# Designing a minibinder against a cell division protein

A tryptophan on one of the target's helices, with leucine and valine side chains nearby, marks one end of the binding site. The site continues across β-strands and loops bearing several acidic residues. The target is a cell division protein, possibly just one domain of it, and the binder is a 92-residue miniprotein. All structures and outcomes here are computed, with no binder made or assayed.

Target sequence: MNKCYLSLEITHWVTSALPFRLSCEFSYDTQDPLAVTLLLDSDGERPVRWIFLRELLTEGMAVRSGEGDVAIWPVFDQDGEPSSFRVLLGSDHTALFEIPAEPVEDWLSRTYAMVPLGTELDGVDWDELVQLAE

Starting binder: MKIEELLEKYKKVILLLIELERDEETGEITGKHQYYLRVFLDEDGKPRLVKFKLKKKDGKYYQTEQVTFDDEELIEAVLNEISDNIVLIKKN

Here is the predicted structure of the unmutated complex.
Amino acid sequence: MNKCYLSLEITHWVTSALPFRLSCEFSYDTQDPLAVTLLLDSDGERPVRWIFLRELLTEGMAVRSGEGDVAIWPVFDQDGEPSSFRVLLGSDHTALFEIPAEPVEDWLSRTYAMVPLGTELDGVDWDELVQLAE
Amino acid sequence: MKIEELLEKYKKVILLLIELERDEETGEITGKHQYYLRVFLDEDGKPRLVKFKLKKKDGKYYQTEQVTFDDEELIEAVLNEISDNIVLIKKN
Repeated sequence: MNKCYLSLEITHWVTSALPFRLSCEFSYDTQDPLAVTLLLDSDGERPVRWIFLRELLTEGMAVRSGEGDVAIWPVFDQDGEPSSFRVLLGSDHTALFEIPAEPVEDWLSRTYAMVPLGTELDGVDWDELVQLAE
Repeated sequence: MKIEELLEKYKKVILLLIELERDEETGEITGKHQYYLRVFLDEDGKPRLVKFKLKKKDGKYYQTEQVTFDDEELIEAVLNEISDNIVLIKKN
């Protein structure tokens, strides 16, 4: 199996008080093993694709992570348990989404079973590439 | 590197890029930067380039920066700038 998918409904916070529900799909491909793809509005007419590191997602679900176009951080309930996480997208950080944590944790587990953390680039000889650049 | 030429044959292109820094007087390598780039067509058929700056720590790769390019002229400028460097292309 080369690919792993998760489909779910998420929240788009248009303003701090205005939530929109939309469909979303996470995908992971072992032939692109460092990255995950988030397809926003996946059932709609104009889906939008975002790509970022799998490890950024994993870390962002535990502690605020990310620089540049993507920031991810957990949302904790009153008992201190992470029930969801938020994703802020775009160079102006204008698109905010909130996603339930548990299904994404389960899906990430499956991706790490397919390609374990730290093994993603095992077939790449970086030293050979540096020598070719000389 | 022309984006049309890369994507005419392939749906997406994954690039691993090494940029070397050198001492101008000795030619010694004084630093290297590793990047992961993905070039693809979005659902409207428009090109996108996503660039991750990588750092390796304890055998693991971490993302330190991410930038997405959605302007075709900027994407081609980025690809032309890196075409003089070592690029490993993984194709689907």

Substitutions are always in the binder. Each variant is built on and compared with the current lead, initially the starting design.

## 1. Gln34Asn + Val67Ala

Gln34, on the binder's second strand, rests against target Trp126, while Val67, on the fifth, grazes target Asp69. For this variant, binding probably deteriorates. No reliable bound arrangement emerges. Both side chains get shorter and may lose their reach, but their effects cannot be separated.

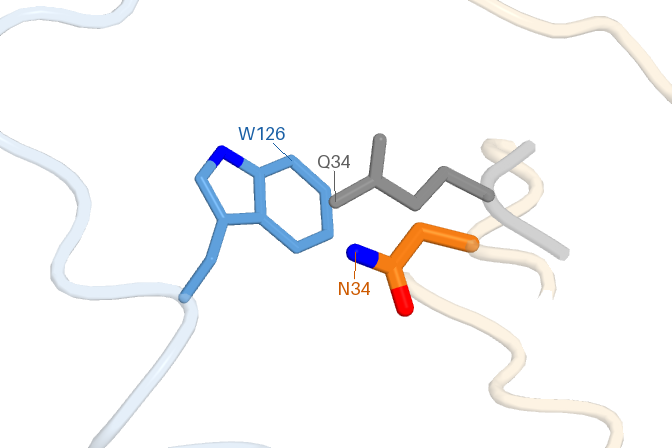
Gln34Asn near target Trp126, overlaid on the earlier pose, with the old side chain gray, the new one orange and target residues blue. In every panel, a dashed line is a polar contact in that particular model; the text goes by what most predictions agree on, which may be fewer bonds.

## 2. Lys32Arg + Glu43Tyr

Lys32, on the second strand, brushes target Asp127 and Val130, and Glu43, in a loop, lies against target Pro47. The change is predicted to be roughly neutral for binding. Arg32 forms a salt bridge with Asp127 and meets Val130, while Tyr43 covers target Leu39, Pro47 and Arg49. The added contacts bring no clear gain, and neither substitution is kept.

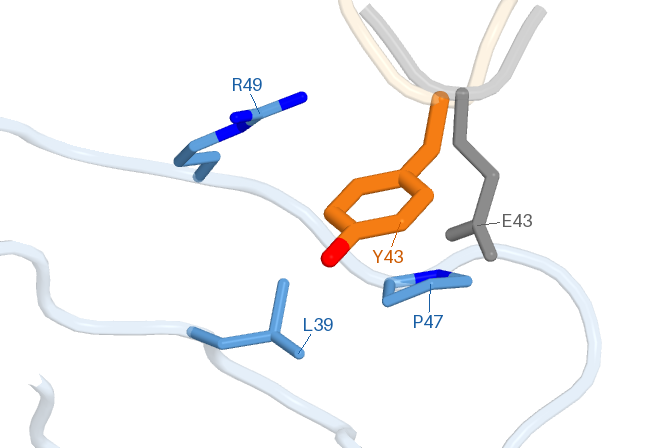
Glu43Tyr with target Leu39, Pro47 and Arg49.

## 3. Arg22Val + Gln34Asn

Arg22, on the first strand, only skims target Ala133 and Glu134, and Gln34 contacts target Trp126. With these substitutions, the target is expected to find the binder a looser partner. The complex cannot be modelled with confidence. Asn34 is shared with variant 1, which makes it the likelier cause, though it is never tested alone.

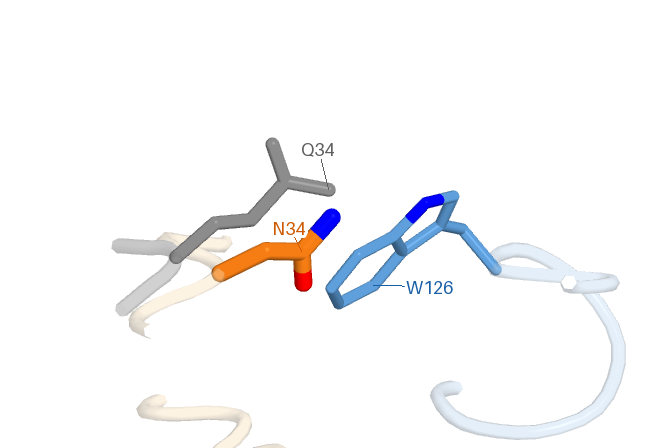
Gln34Asn beside target Trp126, with the variant overlaid on the earlier pose.

## 4. Leu20Met + Glu65Asp

Leu20, on the first strand, sits against target Val130 and Ala133, and loop residue Glu65 lightly touches target Glu67. For this variant, binding probably weakens. Its placement on the target is uncertain. Flexible methionine may fit the helix less well than leucine, or the shorter aspartate may disturb its loop.

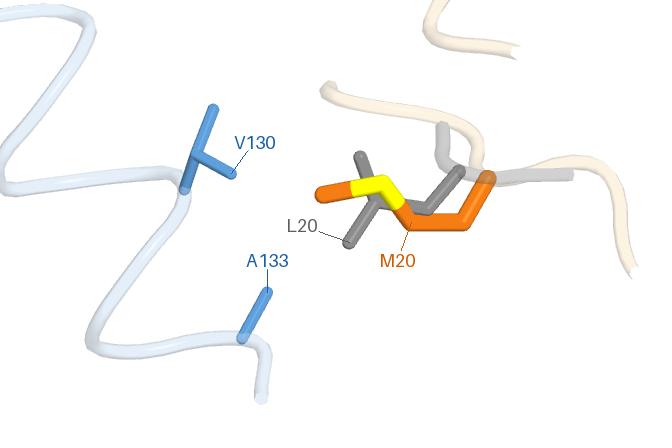
Leu20Met near target Val130 and Ala133, overlaid on the earlier pose.

## 5. Ile29Leu

Ile29 lies in a binder loop against target Glu134. The change is predicted to hurt binding severely, leaving no dependable model of the complex. Leucine is the same size but branches farther from the backbone, so the loop may depend on isoleucine's shape. The contact alone does not explain so large an effect.

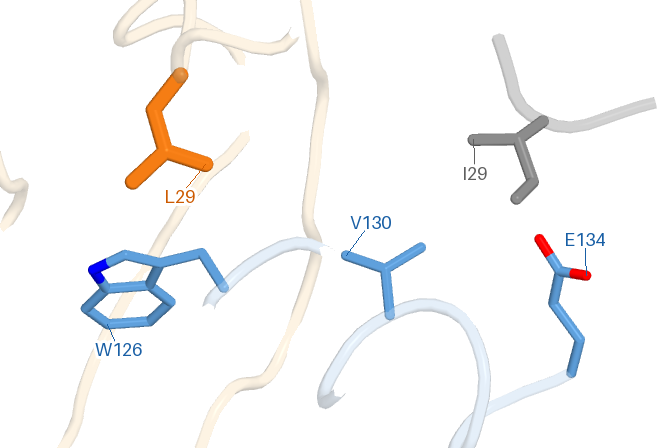
Ile29Leu near target Trp126, Val130 and Glu134, overlaid on the earlier pose.

## 6. Gln34Leu

Gln34 holds its polar side chain against target Trp126. If leucine is engineered in here, the target is expected to find the binder a tighter partner. Leu34 keeps that contact, and binder Tyr36 gains one with target Ile51, although binder Lys12 loses its salt bridge to target Asp29. A nonpolar side chain plausibly suits the indole ring better than the amide of glutamine or asparagine. This variant becomes the current lead.

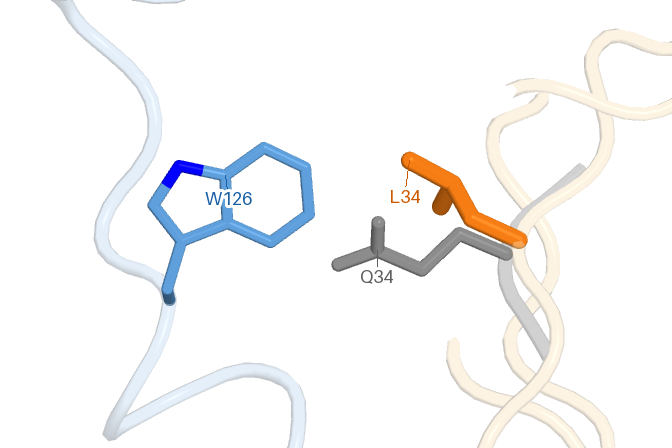
Gln34Leu with target Trp126.

## 7. Val50Arg + Tyr61Phe

Val50, on the third strand, contacts target Ile51, and Tyr61, on the fourth, lies against target Leu34 and Leu121. For this variant, binding probably deteriorates sharply. No convincing binding mode is found. A long, charged arginine seems a poor match for Ile51, but losing the tyrosine hydroxyl could also matter.

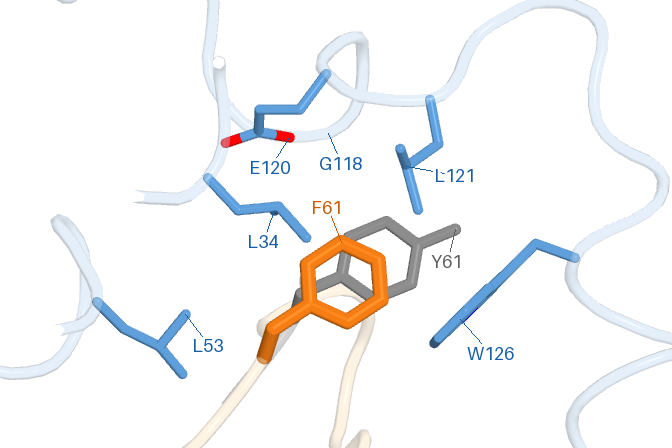
Tyr61Phe with target Leu34, Leu53, Gly118, Glu120, Leu121 and Trp126.

## 8. Ile18Val + Tyr61Asp

Ile18, on the first strand, just reaches target Val130, while Tyr61 covers target Leu34 and Leu121. The change is predicted to hurt binding. Neither new residue stays in contact with the target, and binder Gln63 loses its hydrogen bond to the backbone of target Leu53. Replacing a ring with a small charged group beside leucines is the likelier cost, though Val18 may contribute.

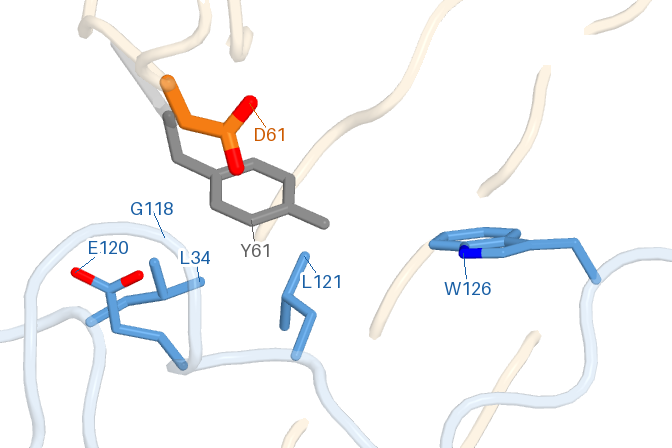
Tyr61Asp with target Leu34, Gly118, Glu120, Leu121 and Trp126.

## 9. Lys56Arg

Lys56, on the third strand, has no stable contact with the target. With arginine here, the target is expected to find the binder an essentially unchanged partner. Arg56 keeps the positive charge and only grazes target Gly118, presumably too lightly to matter. The current lead stands.

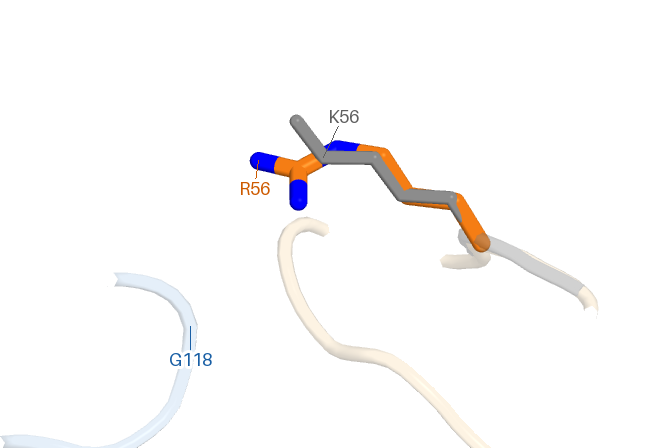
Lys56Arg with target Gly118.

## 10. Ile14Lys + Gln63Val

Ile14, on the first strand, rests on target Asp32. Gln63, on the fourth, hydrogen-bonds to the backbone of target Leu53 and lies against Leu53 and Leu56. For this variant, binding probably deteriorates greatly, and the binder cannot be placed reliably. Valine's side chain cannot make that hydrogen bond, a plausible cause, although Lys14 may share the blame.

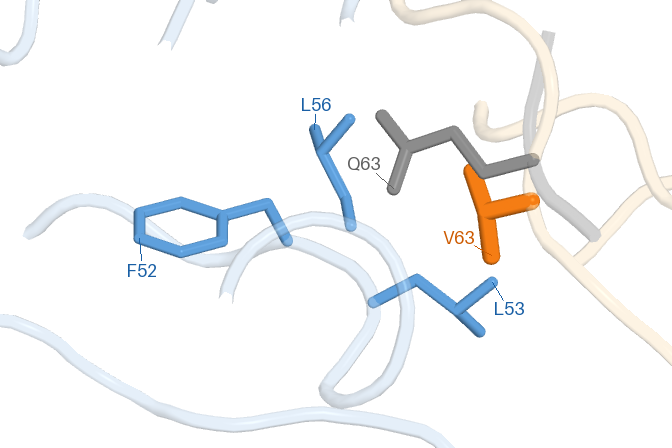
Gln63Val near target Phe52, Leu53 and Leu56, overlaid on the earlier pose.

## 11. Leu20Glu + Gln63Leu

Leu20 contacts target Ala133, and Gln63 is bonded to the backbone of target Leu53. The change is predicted to hurt binding badly. Again no trustworthy complex emerges. Leucine is closer to glutamine in size than valine is, yet also lacks the amide, which suggests that position 63 needs its polar group. Glu20 confounds this reading by putting a charge against a nonpolar patch.

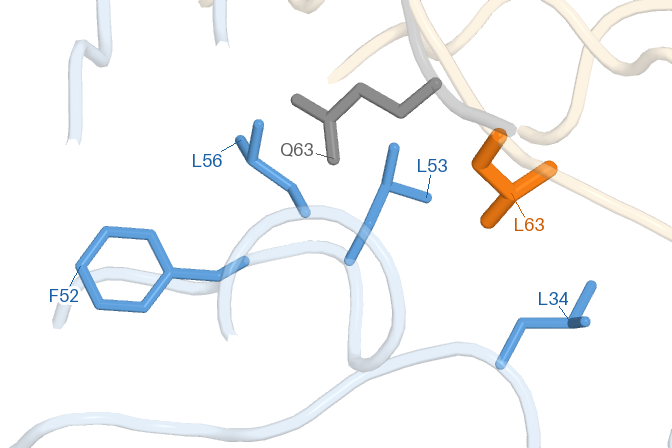
Gln63Leu with target Leu34, Phe52, Leu53 and Leu56.

## 12. Lys32Arg + Thr68Ser

Lys32 brushes target Val130. Thr68, on the fifth strand, hydrogen-bonds to target Asp69, including through its backbone. With these substitutions, the target is expected to find the binder a looser partner. Arg32 makes no lasting contact, and Ser68 retains only a faint touch on Asp69. Since variant 2 tolerates Arg32, serine is the stronger suspect, perhaps because threonine's branch steadies the strand.

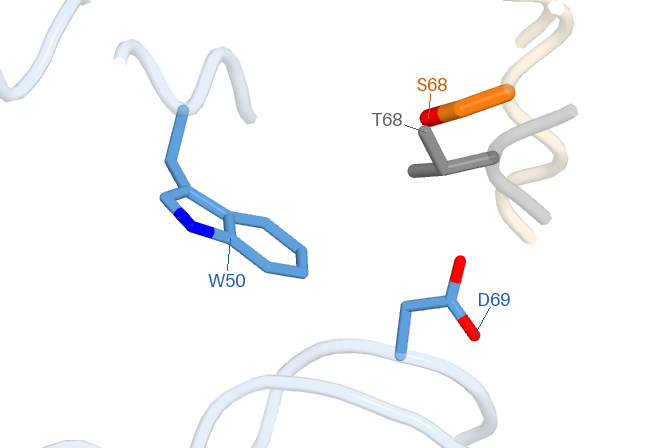
Thr68Ser with target Trp50 and Asp69.

## 13. Tyr62Trp

Tyr62, on the fourth strand, lies against Glu59 on a target helix. For the Tyr62Trp variant, binding probably improves. Trp62 has the same partner, so the contacts offer no clear explanation, though the broader ring may cover more of the glutamate's hydrocarbon stem. The variant becomes the current lead.

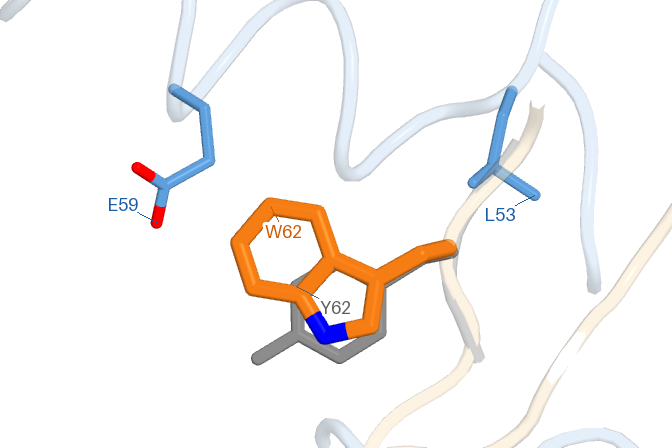
Tyr62Trp with target Leu53 and Glu59.

## 14. Thr68Trp

Thr68 makes a backbone hydrogen bond with target Asp69. The change is predicted to hurt binding greatly. Trp68 keeps that bond, contacts target Trp50 and Ile51, and hydrogen-bonds to the Ile51 backbone. Elsewhere, however, binder Leu20 leaves target Ala133, binder Tyr36 loses packing against target Asp32 and Ile51, and binder Glu65 comes near the like-charged target Glu67. The bulky ring may be shifting the whole binder, trading a distributed fit for a local one.

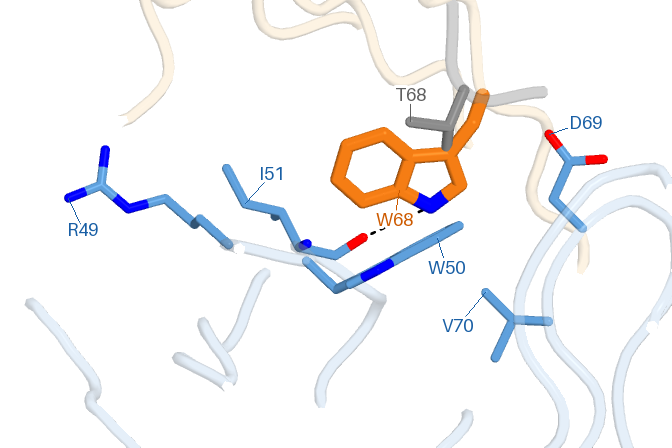
Thr68Trp with target Arg49, Trp50, Ile51, Asp69 and Val70.

## 15. Asp42Glu + Gln66Met

Asp42, on the second strand, skims target Arg49. Loop residue Gln66 hydrogen-bonds to the backbone of target Ile51 and pairs its own backbone with target Glu67 and Asp69. With these substitutions, the target is expected to find the binder a looser partner. Glu42 gains a salt bridge with Arg49, and Met66 contacts target Trp50 and Val70. The hydrogen bonds at position 66 disappear, as does Thr68's backbone bond to Asp69, and these losses probably outweigh the gains.

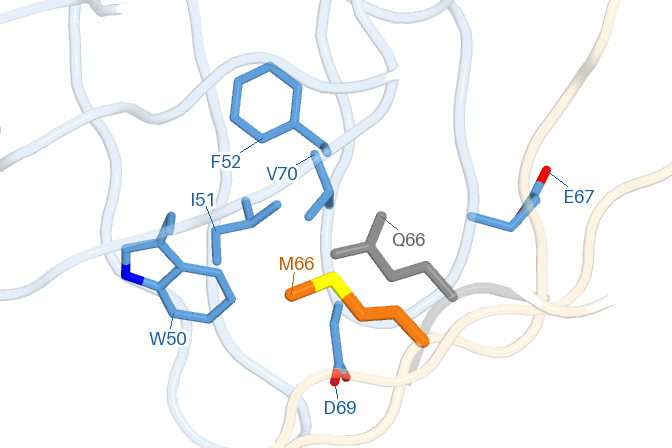
Gln66Met with target Trp50, Ile51, Phe52, Glu67, Asp69 and Val70.

## 16. Lys56Arg + Gln66His

Lys56 lightly touches target Gly118, and Gln66 is hydrogen-bonded to the backbones of target Ile51, Glu67 and Asp69. For this variant, binding probably improves. Arg56 bonds to the Gly118 backbone. His66 preserves glutamine's bonds, adds a hydrogen bond to Asp69, and nestles against target Trp50, Phe52 and Val70. Arg56 alone is about neutral in variant 9, so histidine likely supplies much of the gain, combining a ring with the polar atoms methionine lacks. Both substitutions enter the current lead.

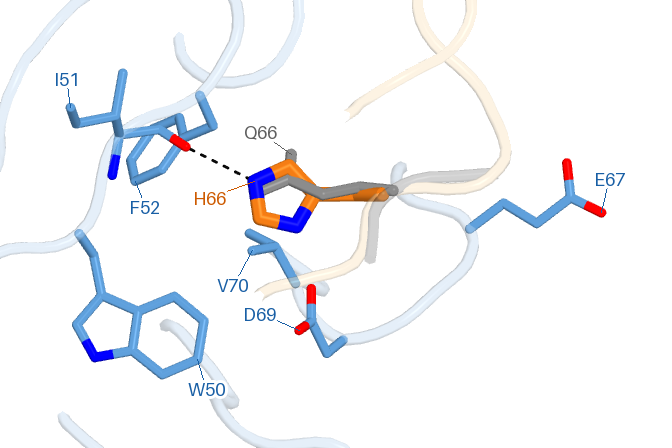
Gln66His with target Trp50, Ile51, Phe52, Glu67, Asp69 and Val70.

## 17. Leu16Phe + Lys32Arg

Leu16, on the first strand, contacts target Leu121, and Lys32 grazes target Val130. The change is predicted to help binding. Phe16 spans target Leu34, Leu121 and Trp126, and binder Leu88 also meets Trp126, while Arg32 has no persistent partner. Fuller packing of this hydrophobic patch by phenylalanine is the likely reason, though it is not tested alone. Both substitutions are kept.

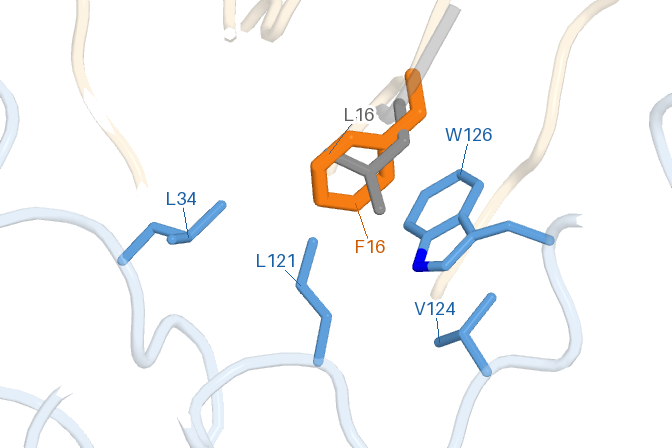
Leu16Phe with target Leu34, Leu121, Val124 and Trp126.

## The resulting design

Variant 17 is the best design overall, carrying Leu16Phe + Lys32Arg + Gln34Leu + Lys56Arg + Tyr62Trp + Gln66His. It is predicted to bind far better than the starting design, and its interface is modelled with confidence.

Final binder: MKIEELLEKYKKVILFLIELERDEETGEITGRHLYYLRVFLDEDGKPRLVKFKLKRKDGKYWQTEHVTFDDEELIEAVLNEISDNIVLIKKN

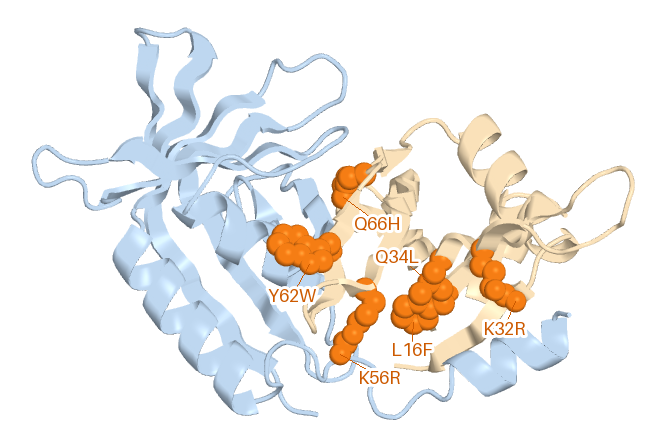
The final complex, with the target pale blue, the binder pale orange and side chains that differ from the start shown as orange spheres.

## What this target wants from a binder

The predictions favor hydrophobic coverage of target Trp126, Leu121 and Leu34, supplied by binder Phe16, Leu34, Tyr61 and Leu88. They also favor tryptophan at binder position 62, against target Glu59. Binder Tyr36 and Arg38 make polar contacts with target Asp32 in both the starting and final models, though neither is varied.

Along the target strand from Trp50 to Leu53 and the neighboring Asp69, the predictions favor preserving hydrogen bonds. That means glutamine at binder position 63, histidine at 66 for both bonding and packing, and threonine at 68 in preference to a smaller or much bulkier residue.

The models argue against tryptophan at binder position 68 and against even the conservative Ile29Leu. Paired substitutions suggest, less firmly, avoiding asparagine at 34, purely nonpolar side chains at 63 and 66, and charges at 20, 50 and 61, which face hydrophobic target residues. Extra contacts and salt bridges do not by themselves improve predicted binding, especially when existing hydrogen bonds or packing are lost in exchange.